# Fitting a minibinder to the loops of a peroxiredoxin

How does a small helical protein hold on to a surface made mostly of loops, where oily side chains lie close to charged ones? It has to cover the nonpolar groups while leaving the polar ones in reach of water or a partner. That is the problem posed by this site on a thioredoxin-dependent peroxiredoxin from Brevibacillus.

Target sequence: MLTVGTKAPLFAAESTKGRIDLQTFIGKKKIVLIFYPGDDTPVCTKQLCAIRDRYSDLEAADAVVIGINPADLTSHRAFSGKFGYDFPLIADGDHAIRKAYGVGKVLGFLFQQRIVYIIDKHGMIAYARKGNPAVTELLQVVNNIP

The starting minibinder has 83 residues: SEEEEVEDFKDVLLTKLSDKEIKKIFKKYKDDPKKLAKVAIKALMKKLPPSDKEDKKEAKRVIKNPSKRNIRIVRKAFKEILQ

In silico complex, binder last:
């Protein structure tokens, strides 16, 4: 897991909202990156639905949300469409993004870890947390970083 | 740390398996920690995407002979979820 104060690795990848290039947000948006184990599961649904329900508050803080796991776009589009997610889900099929962000696998060979990063407008990691932090905690962070 | 691996395994169990499946597996195998680990990892392996061939191969290898560390992590994760 990357530590706070490190430079966020740049990437470009396909998502439910088209191609995402992280560099385009630097200087403009704060970024909430959500690495999660898999689509259309109760825990991941609860996590992303909580984000959806507060997304206007995140947008008001100049933040965007990006969800990431290795599932393909068919899975991501079905999941996103089923629950009405307005933020992109990236298909990290080659695992390049999770590896760059130091996101491991459970026991080293199962599903990817659940990790949330927040990247400030300078492209620096300002927050890193394992698990499913409350959206109010994420909002407090985004409202108090450059 | 072993504690961090326990929390990660709890998360994957809760993410990938229903409460009913978790309870059923633990009830049946709680007195056989090695078999508990084998059955739990096999259940999770069946949930891996088809594209994760390397992960499935490693899971099959671990199921044959899980380490003492993996056995402890799996058992502790089940106990903490179900206590």

Every structure described here, like every gain, loss or tie, comes from computation rather than measurement. Each step makes a substitution in the parent sequence, meaning the best binder design so far.

## The binder's loop and first helix

Is the interaction with the target likely to be reinforced by D52E? Yes, the prediction is a stronger interaction. In the binder's loop, aspartate hydrogen-bonds to target H95. Glutamate keeps that bond and adds a salt bridge to target K105, plausibly because its extra methylene lets the same charge reach farther. D52E enters the parent sequence.

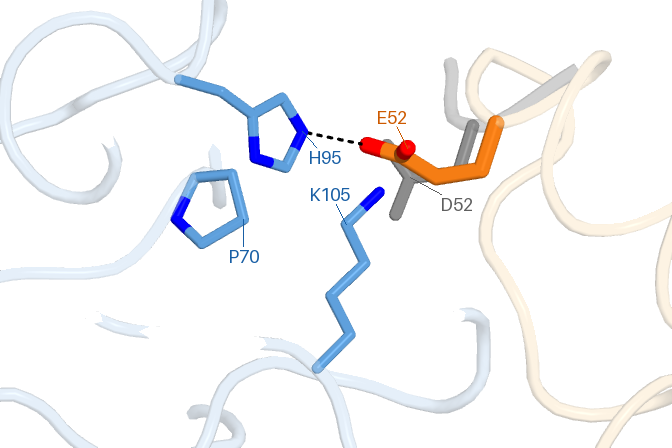
D52E is shown with the old side chain in gray, the new one in orange, and target P70, H95 and K105 in blue. In every panel, a dashed line is a polar contact in that particular model; the text goes by what most predictions agree on, which may be fewer bonds.

Is the L48R variant worth synthesizing if the goal is tighter binding? No, it is predicted to bind worse. Both side chains rest against target F111 from the binder's loop, but arginine brings a charge toward a nonpolar patch. Although binder F9 and T15 gain contacts, binder L44 loses target L110, and binder E52 loses its bond to target H95.

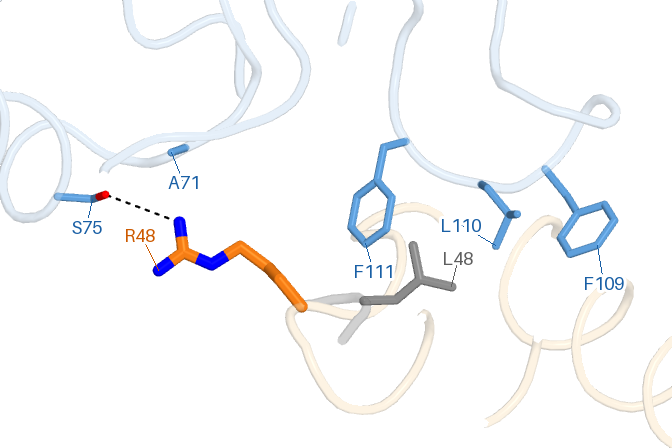
L48R appears with target A71, S75, F109, L110 and F111.

Assuming the E4D variant were built, would it beat the parent sequence at binding the target? Probably not; the two are computed to be about even. Either acid only grazes target K130 from helix 1, so shortening the side chain seems to have little to disturb. E4 stays.

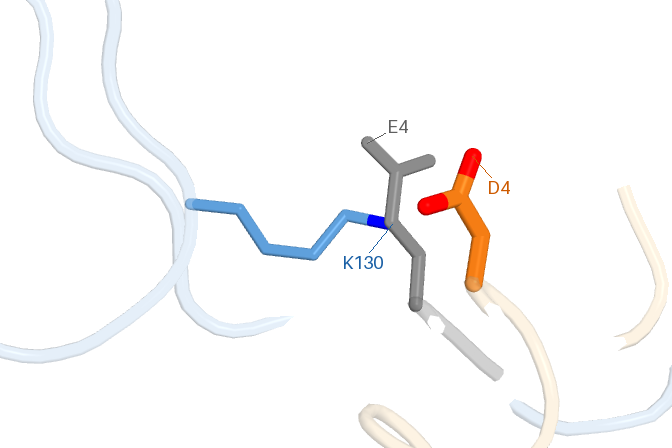
E4D is drawn beside target K130.

D11E: keep or toss, binding-wise? Toss; predicted binding worsens. Both acids on helix 1 lie against target R114 and form a salt bridge with it, and binder K47 even gains contact with target F111. These contacts do not explain the decline.

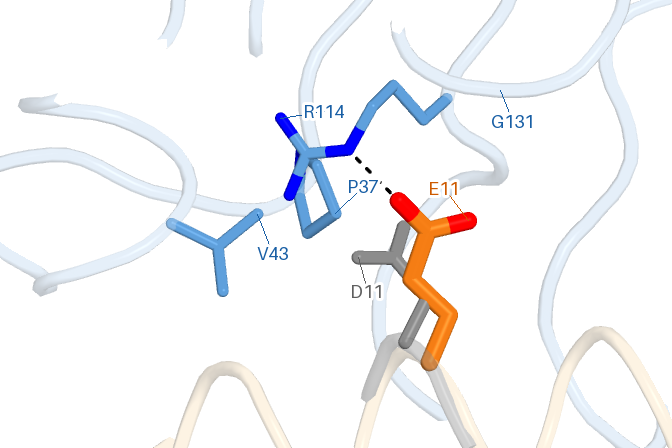
D11E is shown among target P37, V43, R114 and G131.

## Around target L107 and K130

Is N70H likely to strengthen the hold on the target? Yes, modelled binding improves. Asparagine and histidine both meet target L107 from helix 5. The flat imidazole ring may offer that leucine a broader surface than the small amide does, though no new partner appears to confirm this. N70H joins D52E in the parent sequence.

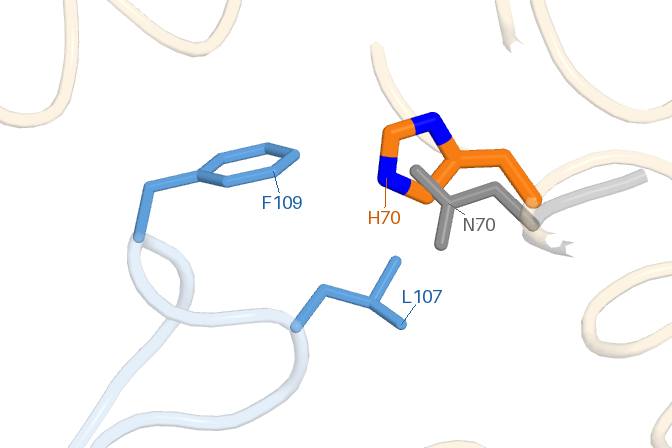
N70H is pictured with target L107 and F109.

With H70 in the binder, is E4D worth making for tighter binding? Probably not; computed binding looks unchanged. As before, position 4 hardly reaches target K130 with either side chain, and the parent sequence keeps its glutamate.

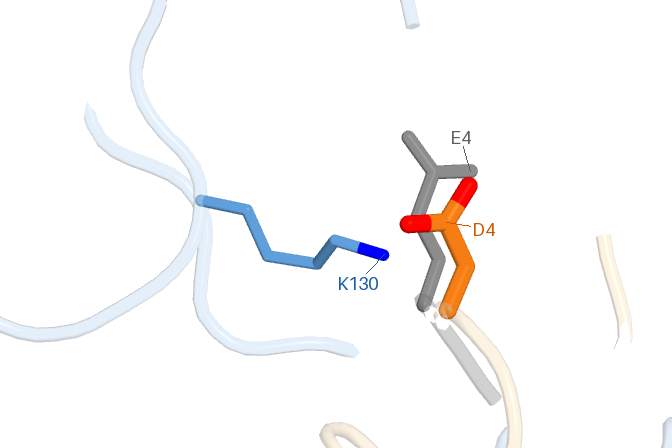
E4D appears next to target K130.

Would an I73L variant outdo the parent sequence? Probably not; it is expected to fall short. Isoleucine on helix 5 sits against target L107, whereas leucine only brushes it. The two are isomers, so the likely cause is shape: moving the branch point puts the same nonpolar bulk in a different place.

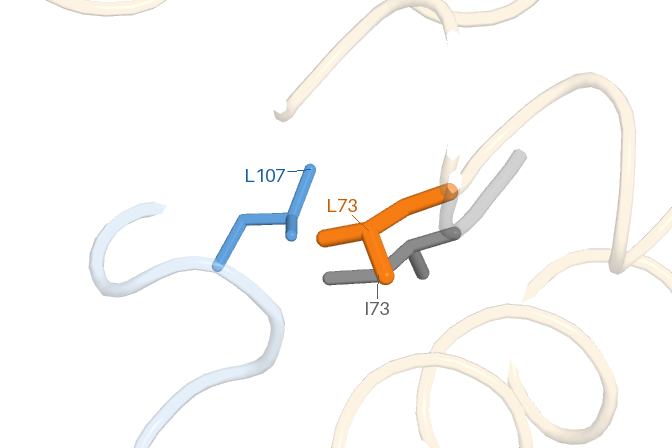
I73L is shown alongside target L107.

## Around target F109, L110 and F111

For binding, is L44A one to keep or to toss? Toss; predicted binding is far worse. Leucine on helix 3 spans target L110 and F111, while alanine reaches only L110. Cutting the side chain back to a methyl group probably leaves a gap beside these nonpolar residues and may also loosen the binder's own packing.

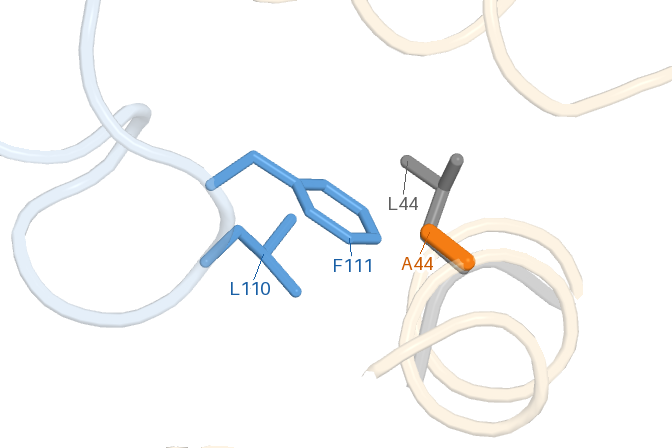
L44A is drawn with target L110 and F111.

Is K16Q likely to reinforce the interaction? No, the prediction leaves it much as it is. On helix 1, glutamine leans on target F111 as lysine does, suggesting that the positive charge contributes little. Binder L44 loses its contact with target F111 at no evident cost, so that contact alone may not explain the L44A result. The substitution is not carried forward.

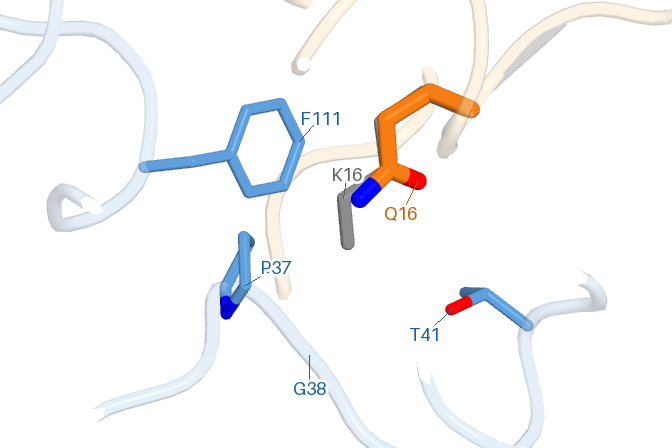
K16Q appears among target P37, G38, T41 and F111.

Does A59L merit synthesis in a search for tighter binding? No, it is expected to bind far worse. Both alanine and leucine touch target F109 from helix 4, but the larger residue seems to crowd its surroundings. Binder D55 loses its packing against target K105 and F109, along with its salt bridge to K105. New contacts from binder I41, E52 and H70 evidently do not compensate.

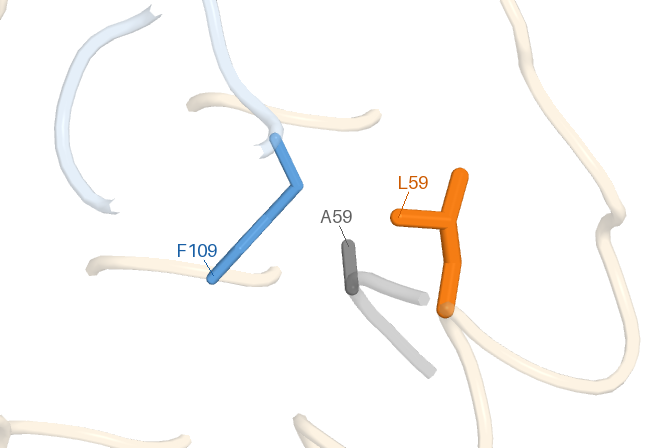
A59L is pictured beside target F109.

If L48A were built, would it bind better than the parent sequence? Probably not; it is predicted to fall far short. Alanine still touches target F111, but has much less surface to bury than leucine. Binder L44 also parts from target L110, and the loop's hydrogen bond to target H95 passes from binder E52 to S51, while E52 pairs with target R98. Bulk at position 48 may help seat this loop, which would fit the smaller penalty for arginine.

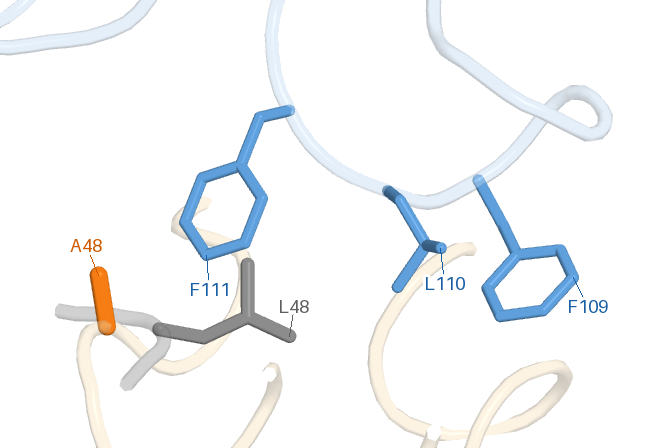
L48A is shown with target F109, L110 and F111.

K16F: keep or toss, as far as binding goes? Keep; computed binding improves. Where lysine meets only target F111, phenylalanine also lies against target P37, G38 and T41. Its broad ring appears to bridge two target loops, and the gain comes even though binder E52 loses its salt bridge to target K105. The parent sequence now carries K16F/D52E/N70H.

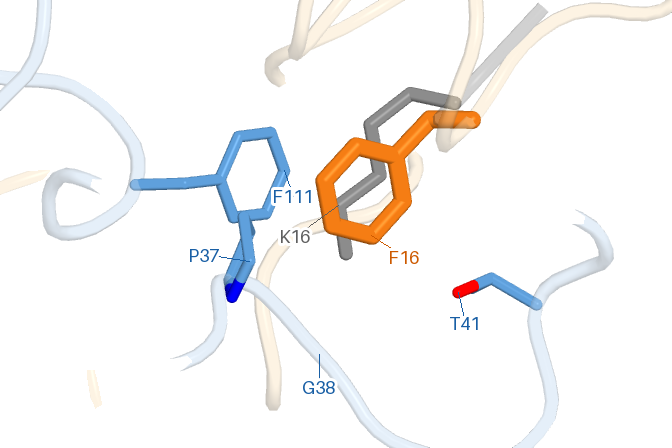
K16F is drawn amid target P37, G38, T41 and F111.

Is the interaction likely to gain from F16S? No, the modelled interaction is severely undermined. Serine retains target F111 but gives up P37, G38 and T41. Binder F9 and L48 pick up target L110, yet this apparently cannot offset trading a large ring for a small polar group.

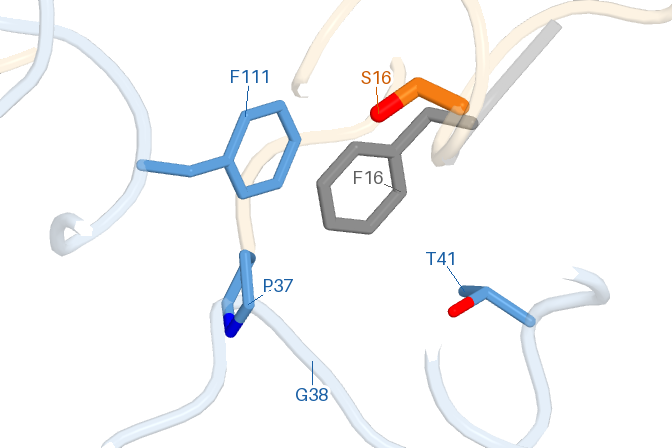
F16S appears with target P37, G38, T41 and F111.

Is L48I worth synthesizing for a tighter grip? Probably not; predicted binding is about the same. Isoleucine keeps leucine's contact with target F111 and adds L110. Taken with the arginine and alanine results, this suggests that the loop position needs a sizeable nonpolar side chain but tolerates different branching. L48 stays.

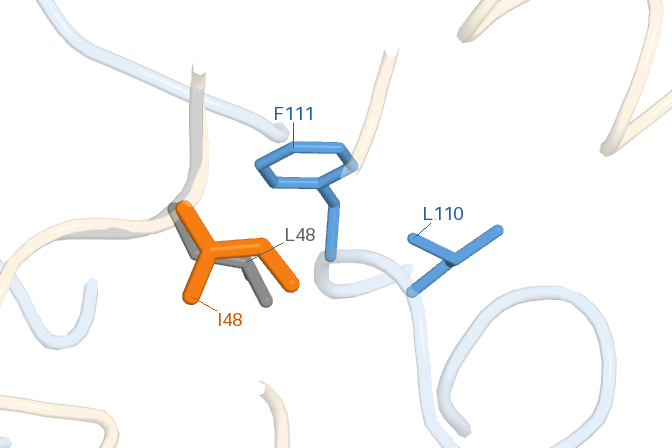
L48I is pictured near target L110 and F111.

Assuming I41M were made, would it surpass the parent sequence? Probably not; they are expected to bind about equally. Flexible methionine takes over isoleucine's contact with target F109 from helix 3. Binder H70 gains that phenylalanine and a hydrogen bond to the backbone of target L107, while binder D55 loses touch with target F109. The shifts may cancel, and I41 is retained.

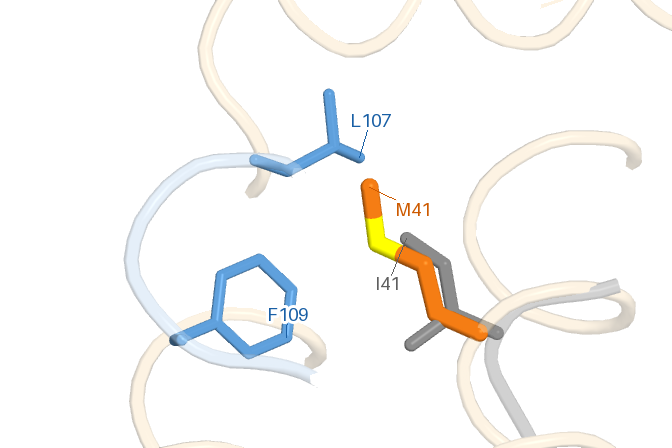
I41M is shown beside target L107 and F109.

## Binder helices 1 and 3 and the loop

Should E5D be kept or tossed for binding's sake? Either; modelled binding is essentially unaffected. Glutamate on helix 1 only skims target L107, and aspartate settles against it, but binder H70 loses its own contact with that leucine. This looks like an even exchange, and the parent sequence keeps E5.

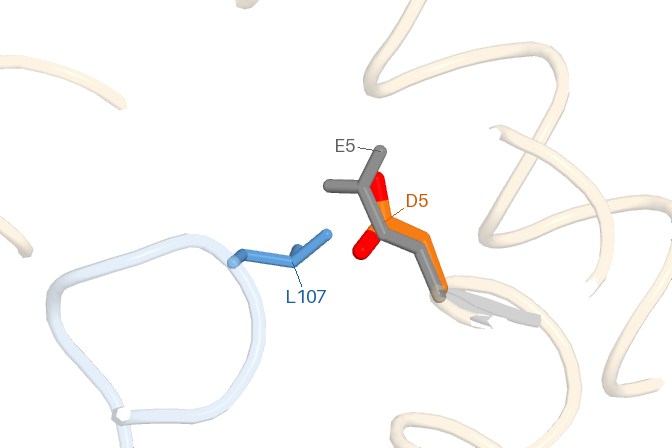
E5D is drawn next to target L107.

Is the reversal E52D likely to reinforce the interaction? No, it is predicted to weaken it. In this parent sequence, the loop glutamate rests on target P70 and hydrogen-bonds to target H95. Aspartate trades both for a salt bridge with target K105. Glutamate has now come out ahead both with and without that bridge, so its longer reach seems a better explanation than any one charge pair.

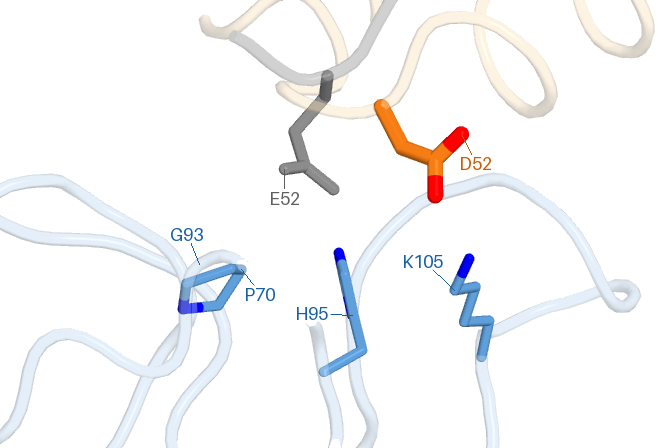
E52D appears among target P70, G93, H95 and K105.

Would F16I be worth making to tighten binding? No, its computed binding is worse. Isoleucine holds target F111 but misses P37, G38 and T41. Binder T15 picks up target P37 and binder E52 regains its salt bridge to target K105, without making up the difference. Being nonpolar probably helps, since serine costs more, but the ring's reach and shape seem to matter too.

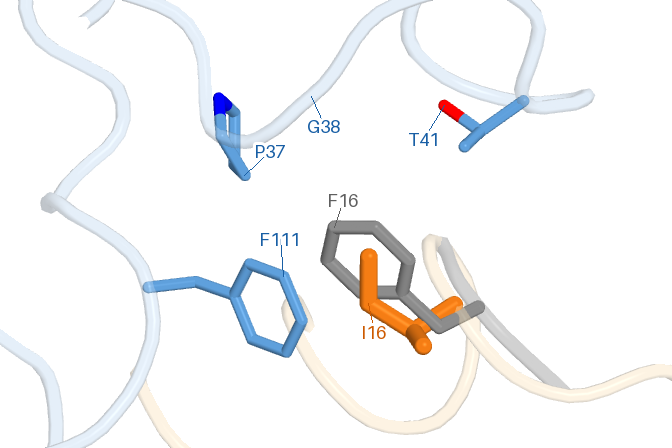
F16I is pictured with target P37, G38, T41 and F111.

If the A37V variant were built, would it beat the parent sequence? Probably not; the prediction puts them about level. Neither residue on helix 3 makes lasting contact with the target. Elsewhere, binder L48 gains target L110, binder D55 exchanges packing on target F109 for a hydrogen bond to the F111 backbone, and binder H70 loses target L107. The binder keeps A37.

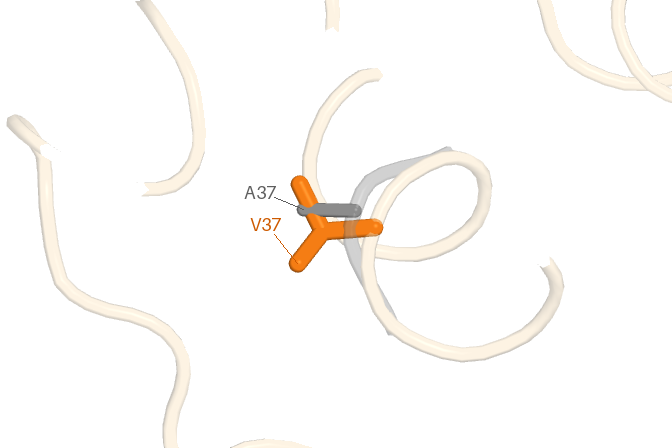
A37V is shown with no target residue near enough to draw.

## The interface as a whole

The best design carries K16F/D52E/N70H. It is predicted to bind far better than the starting design, and its interface is modelled with confidence.

Final sequence: SEEEEVEDFKDVLLTFLSDKEIKKIFKKYKDDPKKLAKVAIKALMKKLPPSEKEDKKEAKRVIKNPSKRHIRIVRKAFKEILQ

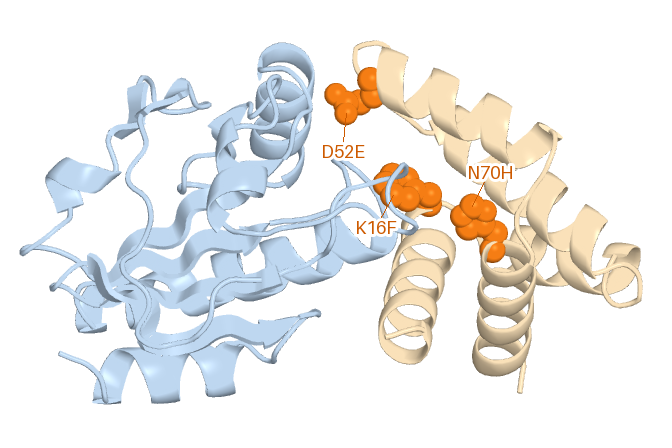
The whole final complex shows the target in pale blue and the binder in pale orange, with the K16F/D52E/N70H side chains as orange spheres.

What, then, does this target want from a binder? The predictions favor a fitted nonpolar cover for the target loop from V106 to F111. Binder F9 and V12 cover target V106, while binder F16, L44 and L48 gather around target F111. Phenylalanine is the favored residue at position 16, where it also reaches target P37, G38 and T41. Leucine suits position 44, and leucine or isoleucine suits 48. Target F109 lies against binder I41, D55, E58, A59 and V62, with methionine tolerated at 41 and small alanine preferred at 59. Beside target L107, the predictions favor binder H70 and I73.

Among the polar contacts, they favor aspartate at binder position 11, facing target R114, and glutamate at 52, facing target P70 and H95, so the length of each acid deserves its own decision. Binder D8 pairs with target Q113 and K130, and binder T15 hydrogen-bonds to target R114, though neither position is tested here. The modest changes at binder positions 4, 5 and 37 make little computed difference.

The predictions argue most strongly against shrinking binder positions 16, 44 or 48 to very small side chains and against adding bulk at 59. They also disfavor arginine at 48, isoleucine in place of the ring at 16, and the seemingly conservative substitutions D11E and I73L.